Engineer: Which surface of the target does this nanobody cover?

Analyst: The target is a HIT family protein from Campylobacterales. The binder lies along a loop bearing tryptophan, valine and arginine, and reaches a tyrosine in another loop and two histidines on a strand. Every structure and binding outcome here is predicted rather than measured.

Engineer: The target sequence is: MIFEDEFIKIELENSEIPWVKIFTKKEYKELSDCDESTRKRLFEAAFIVEKTMLEFYNPDKINWASFANYVPKVHIHIQARFKDDSFFPESMWGVRQRDGAKRELEIDKYIKFLKEKLY

The starting binder, our first incumbent, is: EVQLVESGGGLVQPGGSLTLSCAASGSSFSFDIMAWYRQAPGKKRELVAGIFINGRVQYMDSVKGRFTISRDNAKNSVYLQMNSLRAEDTAVYYCAAQRIASDSLRLYWGQGTLVTVSS

Predicted starting complex, target first:
């Protein structure tokens, strides 16, 4: 866990790409079940993650995903995607396309940057 | 412990055929995706063909119409029928399997089998 407030928790996914998961603190089955304050904070944080990833990593695309089929509580994946990553243009859950380019993500520096924007 | 073992590689003349087989052991589940990759000397490993648990397939352009991927979910096995082989198909061929559980993708690799296409 890299960030927590009244409404959300944020976790880092260990991956070749920058990949963050934003959970609601209270468990909900669907996004439309979320109370208004939680939903507002959830999407605000998701946009902040997207903007910080764009600024810090200059990726080719940002991907958002909300599945919750295996972990059956609301959370949003935010991923910085590169044309030379192992899966592009497939999702990170699709057929691996290549041995992706190795990147120094400097993840600790990114997390510091992200936290400054989340307050 | 999941293990993937390839077989069927060897020396074949141009225009010839080979069937590669790969069996997974140590798993009580079927894989979401099984695939074949190849790596020629001095080149990056690349996807040759992939097959989803539901039977959908994906091929690299240069092998379409010549190679056929199939799977036997009951045997946890994947096959690659290679026809009309060319010198450029010479490579080490790797079997791979992908499993999605709890939002995570697990990737398993075989050790590889050599295919040499030469007169």
């Amino acid at each position: 866990m890299i960030f927590e407030d009244e409404f959300i928790k944020i976790e880092l996914e260990n991956s070749e790409i920058p990949w963050v998961k934003i959970f609601t603190k209270k468990e909900y089955k669907e996004l439309s079940d979320c109370d208004e304050s939680t939903r507002k904070r959830l999407f605000e944080a998701a946009f902040i993650v997207e903007k910080t990833m764009l600024e810090f990593y200059n990726p080719d695309k940002i991907n958002w995903a909300s599945f919750a089929n295996y972990v059956p509580k609301v959370h949003i994946h935010i991923q910085a995607r590169f044309k030379d990553d192992s899966f592009f243009p497939e999702s990170m859950w699709g057929v691996r396309q290549r041995d992706g380019a190795k990147r120094e993500l400097e993840i600790d520096k990114y997390i510091k940057f992200l936290k400054e924007k989340l307050y | 412990e999941v293990q993937l073992v390839e077989s069927g590689g060897g020396l074949v003349q141009p225009g010839g055929s080979l069937t590669l087989s790969c069996a997974a052991s140590g798993s009580s589940f079927s894989f979401d995706i099984m695939a074949w990759y190849r790596q020629a000397p001095g080149k990056k490993r690349e996807l040759v063909a992939g097959i989803f648990i539901n039977g959908r397939v994906q091929y690299m352009d240069s092998v379409k119409g010549r190679f056929t991927i199939s799977r036997d979910n009951a045997k946890n096995s994947v096959y690659l029928q290679m026809n009309s082989l060319r010198a450029e198909d010479t490579a080490v061929y790797y079997c791979a399997a992908q499993r999605i559980a709890s939002d995570s993708l697990r990737l398993y690799w075989g050790q590889g089998t050599l295919v040499t296409v030469s007169s």

Numbering runs sequentially along each chain, not by an antibody scheme, and all mutations are in the binder.

In CDR3, Ile100 touches target Tyr70 and Trp93, while Asp103 hydrogen-bonds to target His75 and rests against His77. Does Ile100Leu+Asp103Arg impair binding?

Analyst: Yes, predicted binding is severely impaired, with no reliable pose. A long, positive arginine may suit the histidines poorly, though leucine could also contribute.

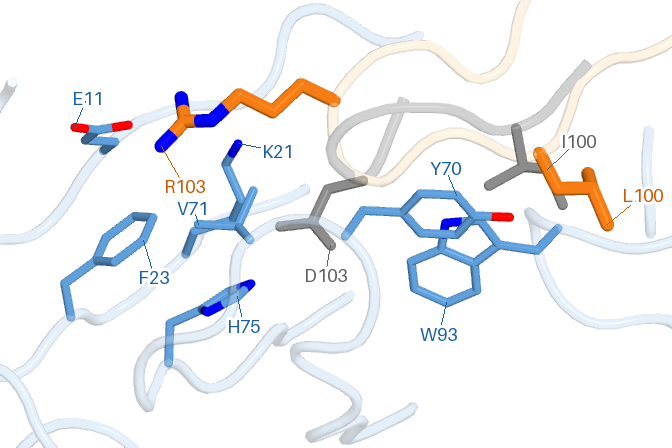
Ile100Leu+Asp103Arg overlaid on the incumbent's pose, with old side chains gray, new ones orange and target residues, including Tyr70, His75 and Trp93, blue. These views use one predicted model apiece and draw its polar contacts as dashes; the discussion ignores those that don't recur across predictions.

Engineer: Phe52 in CDR2 covers target Val95, and Ser102 grazes target Tyr70 and Val71. Is binding with Phe52Lys+Ser102Asp stronger or weaker?

Analyst: Much weaker in the prediction, and the binder's placement is uncertain. Both mutations put charge near largely nonpolar side chains, so either could be responsible.

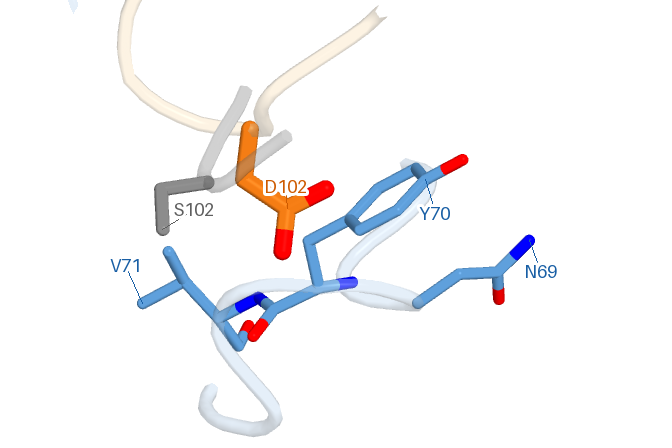
Ser102Asp overlaid on the incumbent's pose near target Tyr70 and Val71.

Engineer: Ser102Ile+Asp103Asn changes that lightly touching serine and the aspartate at the target histidines. Is binding worse or better?

Analyst: Far worse, as modelled, without a dependable pose. Asparagine keeps aspartate's size, hinting that charge matters, but the isoleucine confounds the comparison.

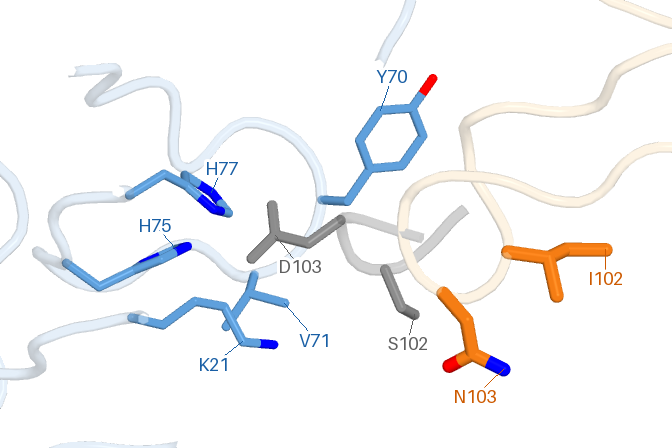
Ser102Ile+Asp103Asn overlaid on the incumbent's pose near target Tyr70, His75 and His77.

Engineer: Ile100 also makes a backbone hydrogen bond to target Tyr70, which binder Ala101 only brushes. Does Ile100Gln+Ala101Gly give the target a stronger partner than the incumbent?

Analyst: No, a weaker one is predicted. Gln100 still meets target Tyr70 and Trp93, and Gly101 still brushes the tyrosine, but the backbone bond disappears. A more polar, more flexible loop may sit less securely.

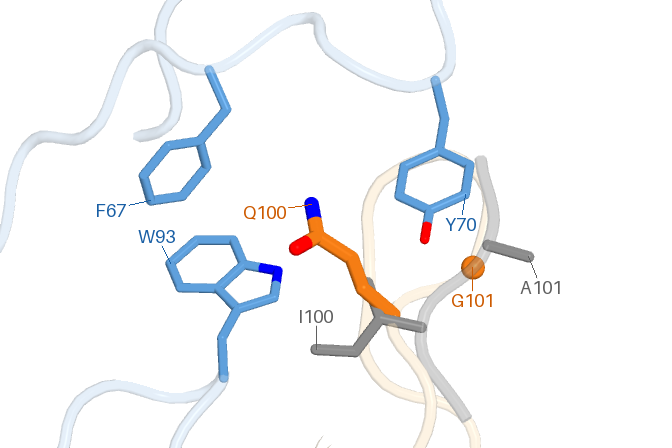
Ile100Gln+Ala101Gly beside target Phe67, Tyr70 and Trp93.

Engineer: Binder Gln98 hydrogen-bonds to the target backbone at Gly94 and Arg96, while Ser102 skims target Tyr70. Does Gln98Glu+Ser102Met impair binding?

Analyst: Yes, computed binding falls sharply, and no clear pose emerges. Glutamate cannot donate hydrogen bonds as glutamine does, a plausible cause, although methionine's share is unknown.

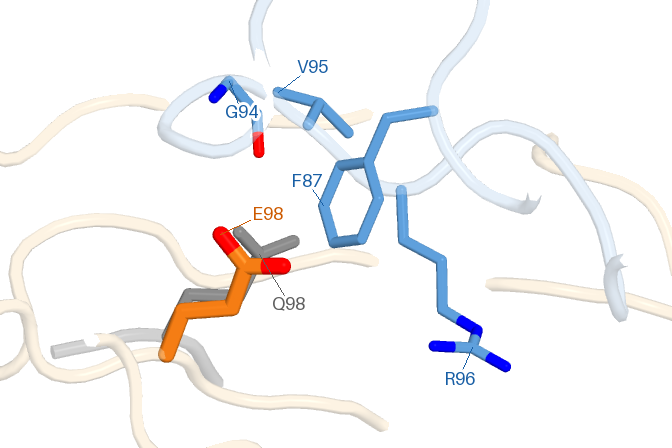
Gln98Glu beside target Gly94, Val95 and Arg96.

Engineer: Ile100Thr+Ser102Thr alters the contact with target Tyr70 and Trp93, plus the nearby serine. Stronger or weaker?

Analyst: Weaker, by prediction, with the new contacts uncertain. The smaller, more polar Thr100 may cover those rings less well, but it is not tested alone.

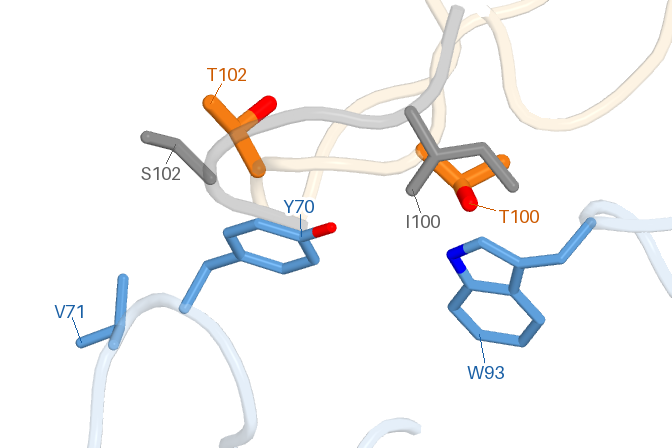
Ile100Thr+Ser102Thr beside target Tyr70, Val71 and Trp93.

Engineer: Ile33 in CDR1 sits against target Gly94 and Val95. Is binding worse or better with Ile33Leu?

Analyst: Far worse in the model, which finds no convincing pose. Leucine matches isoleucine in size and greasiness, so the fit probably depends on where the side chain branches.

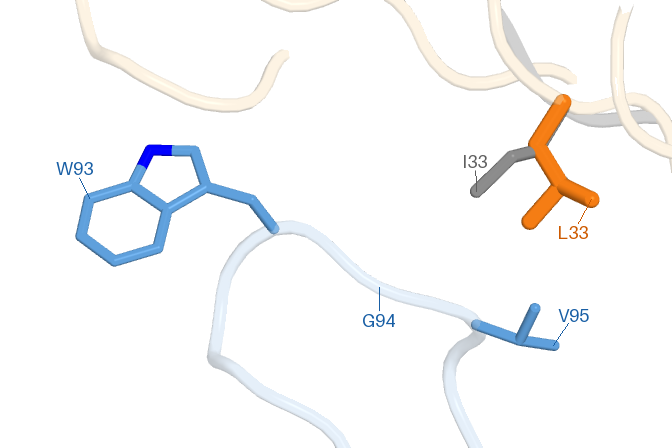
Ile33Leu beside target Trp93, Gly94 and Val95.

Engineer: Ile33Lys+Leu107Tyr changes that same contact and the CDR3 leucine lying against target Arg96. Does it make a stronger partner?

Analyst: No, a much weaker one is expected, with no settled placement. Burying lysine against target Val95 is probably costly, and the tyrosine's effect cannot be separated.

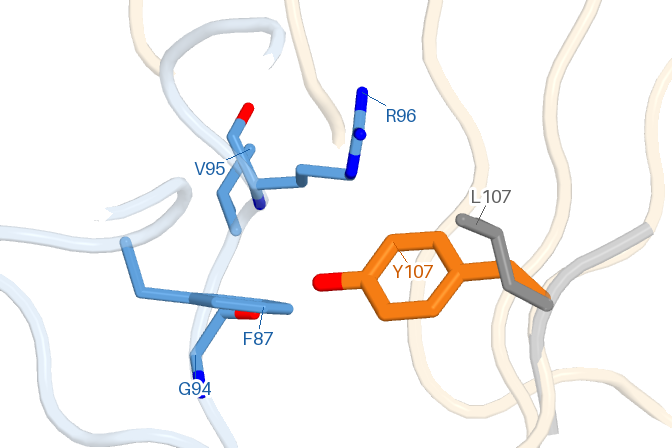
Leu107Tyr overlaid on the incumbent's pose near target Phe87 and Arg96.

Engineer: Ile33 meets target Val95, and Ile100 has its backbone bond to target Tyr70. Does Ile33Arg+Ile100Pro impair binding?

Analyst: Yes, heavily, and the predicted complex is unreliable. Arginine may crowd a snug site, while proline restricts the backbone and removes its amide hydrogen.

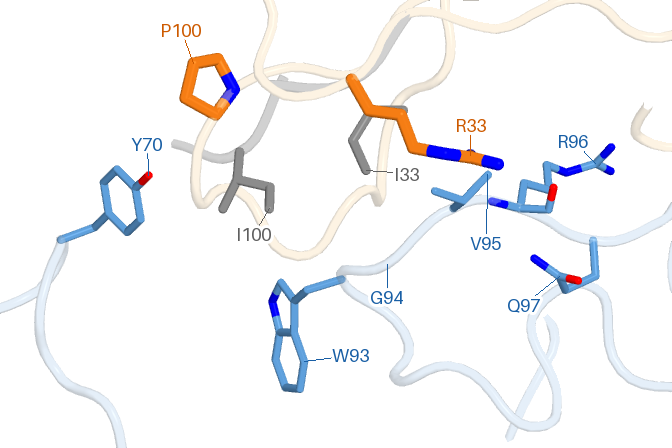
Ile33Arg+Ile100Pro overlaid on the incumbent's pose near target Tyr70, Trp93 and Val95.

Engineer: Ala101 and Ser102 make only glancing contact with target Tyr70. Is Ala101Leu+Ser102Asp stronger or weaker?

Analyst: Weaker, as computed, and without a trustworthy pose. Such faint original contacts do not explain the loss.

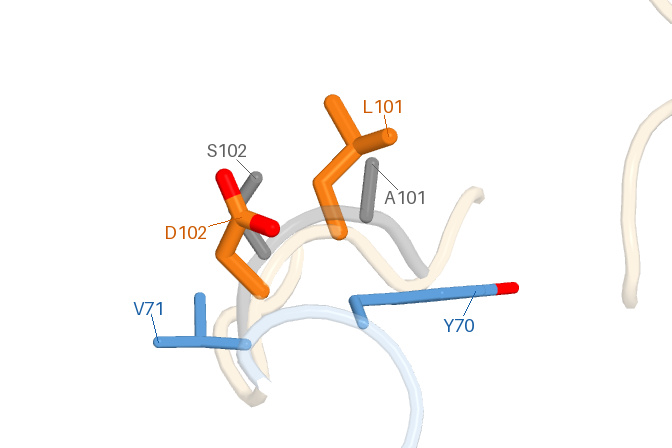
Ala101Leu+Ser102Asp beside target Tyr70 and Val71.

Engineer: Ile33Gln+Ser102Met replaces the isoleucine on target Gly94 and Val95 and the serine near target Val71. Worse or better?

Analyst: Predicted binding is far worse, and the pose is unresolved. Every replacement of Ile33 so far accompanies a large loss, which casts suspicion on glutamine without clearing methionine.

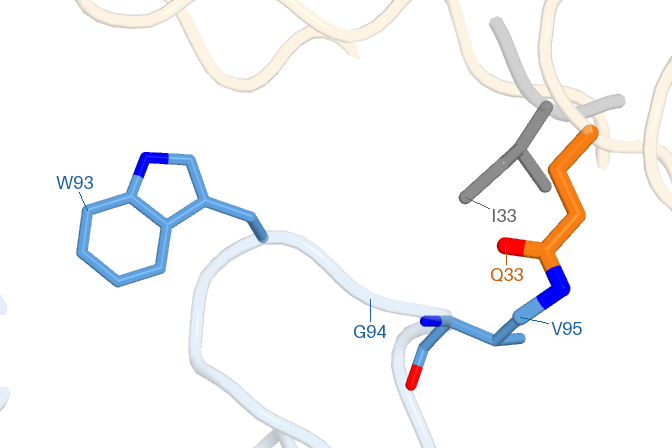
Ile33Gln beside target Trp93, Gly94 and Val95.

Engineer: Asp103 contacts target His75 and His77. Does Asp103Thr alone give a stronger partner?

Analyst: No, a far weaker one in the prediction, with no credible pose. This isolates the position: short, neutral threonine probably cannot replace a carboxylate at the histidines.

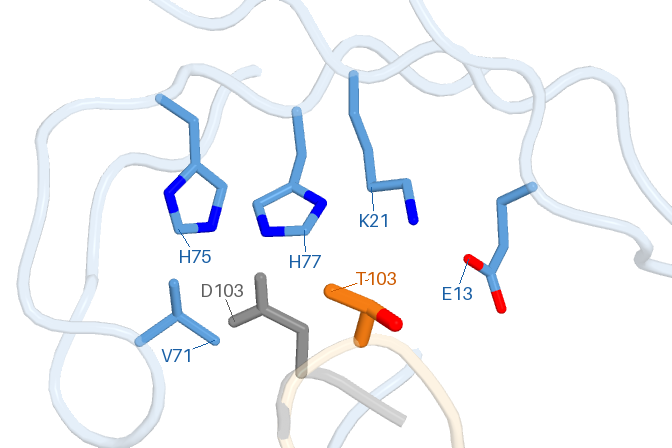
Asp103Thr beside target Val71, His75 and His77.

Engineer: Gln58 in CDR2 hydrogen-bonds to target Gln97, and Ile100 leans on target Tyr70 and Trp93. Does Gln58Trp+Ile100Phe impair binding?

Analyst: Yes, modelled binding drops steeply, leaving the contacts undefined. Bulky tryptophan may break the glutamine pairing, though either new ring could be at fault.

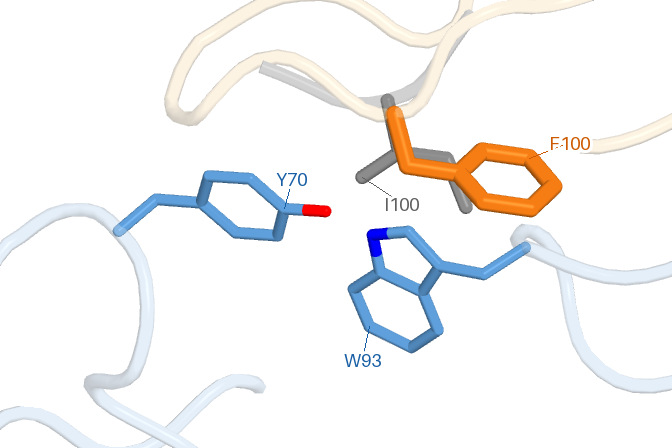
Ile100Phe overlaid on the incumbent's pose near target Tyr70 and Trp93.

Engineer: Gln58Ile changes only that partner of target Gln97. Stronger or weaker?

Analyst: Much weaker, by prediction, with no firm placement. Isoleucine's side chain cannot hydrogen-bond, suggesting that this polar link matters.

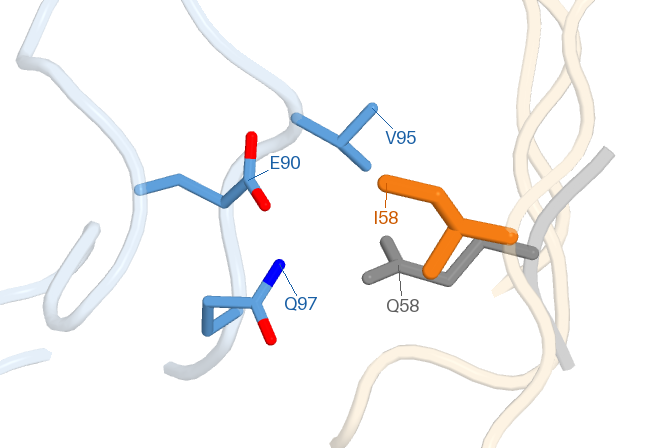
Gln58Ile beside target Glu90, Val95 and Gln97.

Engineer: Ile33Leu+Gln58Asp alters the contacts with target Val95 and Gln97 together. Worse or better?

Analyst: Far worse, as computed, and again the pose is doubtful. Ile33Leu alone does comparable harm, so this says little about aspartate. The starting design remains the incumbent.

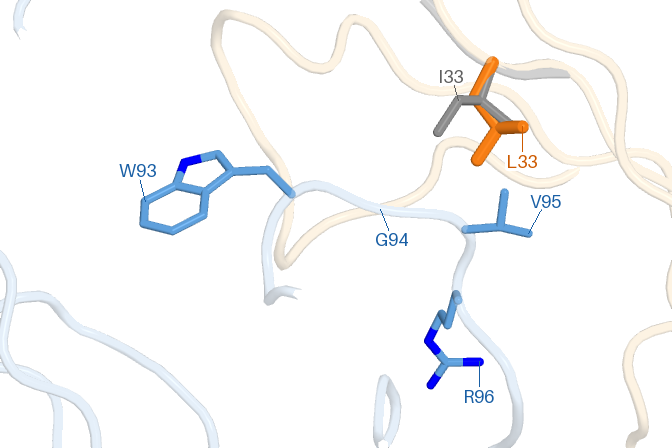
Ile33Leu overlaid on the incumbent's pose near target Gly94 and Val95.

Engineer: Ile100 lies against target Tyr70 and Trp93, and Ser102 just reaches target Tyr70 and Val71. Does Ile100Phe+Ser102Asn give a stronger partner?

Analyst: Yes, a stronger one is predicted, and both mutations carry forward. Phe100 keeps the backbone bond to target Tyr70 but packs only against Trp93. Asn102 remains peripheral, and binder Arg45 gains packing against target Asp99. Aromatic contact may help, though neither mutation earns sole credit. The result also points toward tryptophan as the problem in Gln58Trp+Ile100Phe.

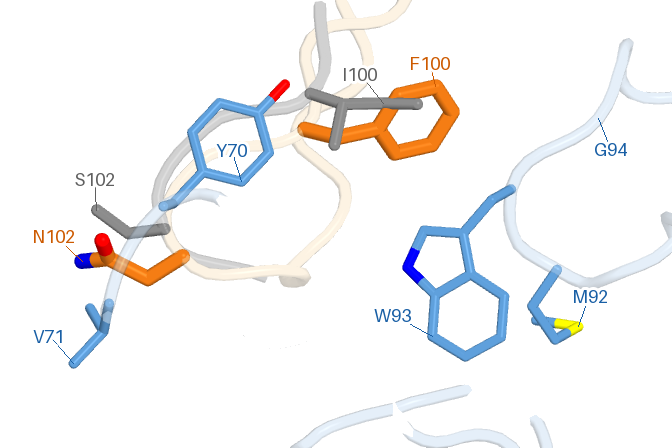
Ile100Phe+Ser102Asn beside target Tyr70, Val71 and Trp93.

Engineer: In this incumbent, Asn102 grazes target Tyr70 and Val71, and Leu105 rests on target Phe87. Does Asn102Asp+Leu105Phe impair binding?

Analyst: Yes, expected binding is greatly impaired, with no reliable pose. Phenylalanine may be too bulky there. Asp102 also keeps appearing in losing variants, though never alone.

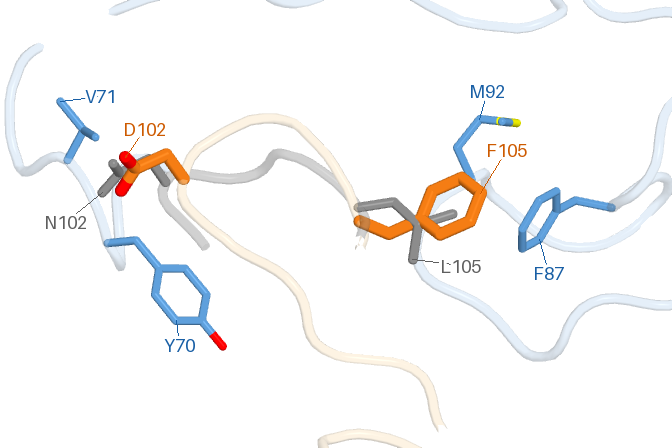
Asn102Asp+Leu105Phe beside target Tyr70, Phe87 and Met92.

Engineer: Asp103 now hydrogen-bonds to both target His75 and His77, with a backbone bond to target Trp93. Is Asp103Glu stronger or weaker?

Analyst: Stronger in the prediction, making this the incumbent. Glu103 keeps those bonds, adds one to the backbone of target Ala68, and packs against target Phe67 as well as His77. The extra methylene apparently extends its reach while preserving the negative charge that arginine, asparagine and threonine lack.

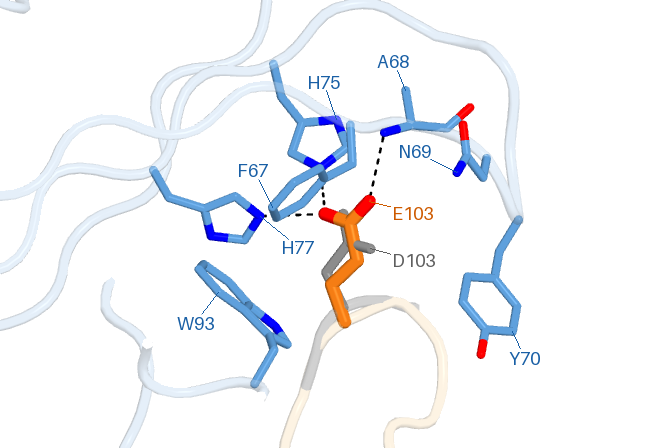
Asp103Glu beside target Phe67, Ala68, His75 and His77.

Engineer: Phe100 contacts target Trp93 and Tyr70, and Leu107 lies against target Arg96. Is binding worse or better with Phe100Ile+Leu107Glu?

Analyst: Better, as modelled, and both are kept. Glu107 forms a salt bridge with target Arg96, while the restored Ile100 retains phenylalanine's contacts. Binder Ala101 and Asn102 now settle against target Tyr70. Binder Arg45 gains a backbone bond to target Asp99 and is no longer close to the like-charged target Arg96, although binder Ser104 loses a hydrogen bond to target Glu13. Better charge pairing is the likely reason, but no variant isolates it.

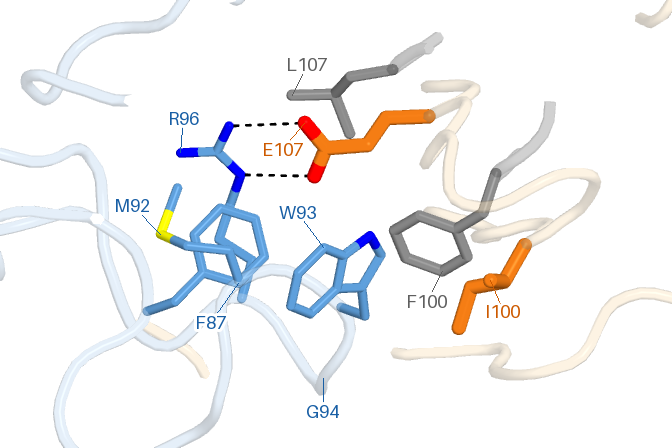
Phe100Ile+Leu107Glu beside target Phe87, Trp93 and Arg96.

Engineer: Which design is best overall?

Analyst: That incumbent, which differs from the start by Ser102Asn+Asp103Glu+Leu107Glu. It is predicted to bind far better, with a confidently modelled interface. Its sequence is: EVQLVESGGGLVQPGGSLTLSCAASGSSFSFDIMAWYRQAPGKKRELVAGIFINGRVQYMDSVKGRFTISRDNAKNSVYLQMNSLRAEDTAVYYCAAQRIANESLREYWGQGTLVTVSS

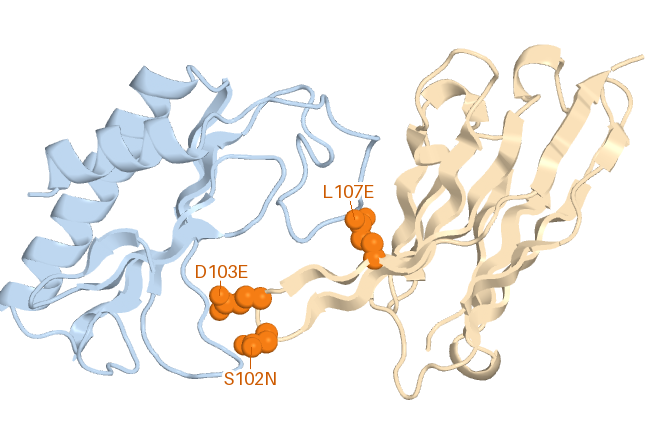
The whole final complex, with the target pale blue, the binder pale orange and side chains that differ from the start as orange spheres.

Engineer: What does this target want from a binder?

Analyst: The predictions favor an acid at binder position 103 facing the target histidines, with glutamate ahead of aspartate. They also favor binder Ile33 against target Gly94 and Val95, where even leucine fares badly, and a hydrogen-bonding Gln58 opposite target Gln97. Single mutations support each of these.

Paired mutations suggest, less firmly, that the binder needs isoleucine or phenylalanine at 100 against target Trp93, glutamine at 98 for the target backbone, and leucine at 105 against target Phe87. They also favor binder Asn102 beside target Tyr70 and Glu107 opposite target Arg96. The binder's framework residues Tyr37, Arg45, Leu47 and Trp109 hold the target loop from Val95 to Asp99, though no variant tests them.

The predictions argue against losing the charge at binder position 103, reshaping Ile33 or removing the amide of Gln58, and more tentatively against polar or charged replacements at 52 and 100, or proline at 100.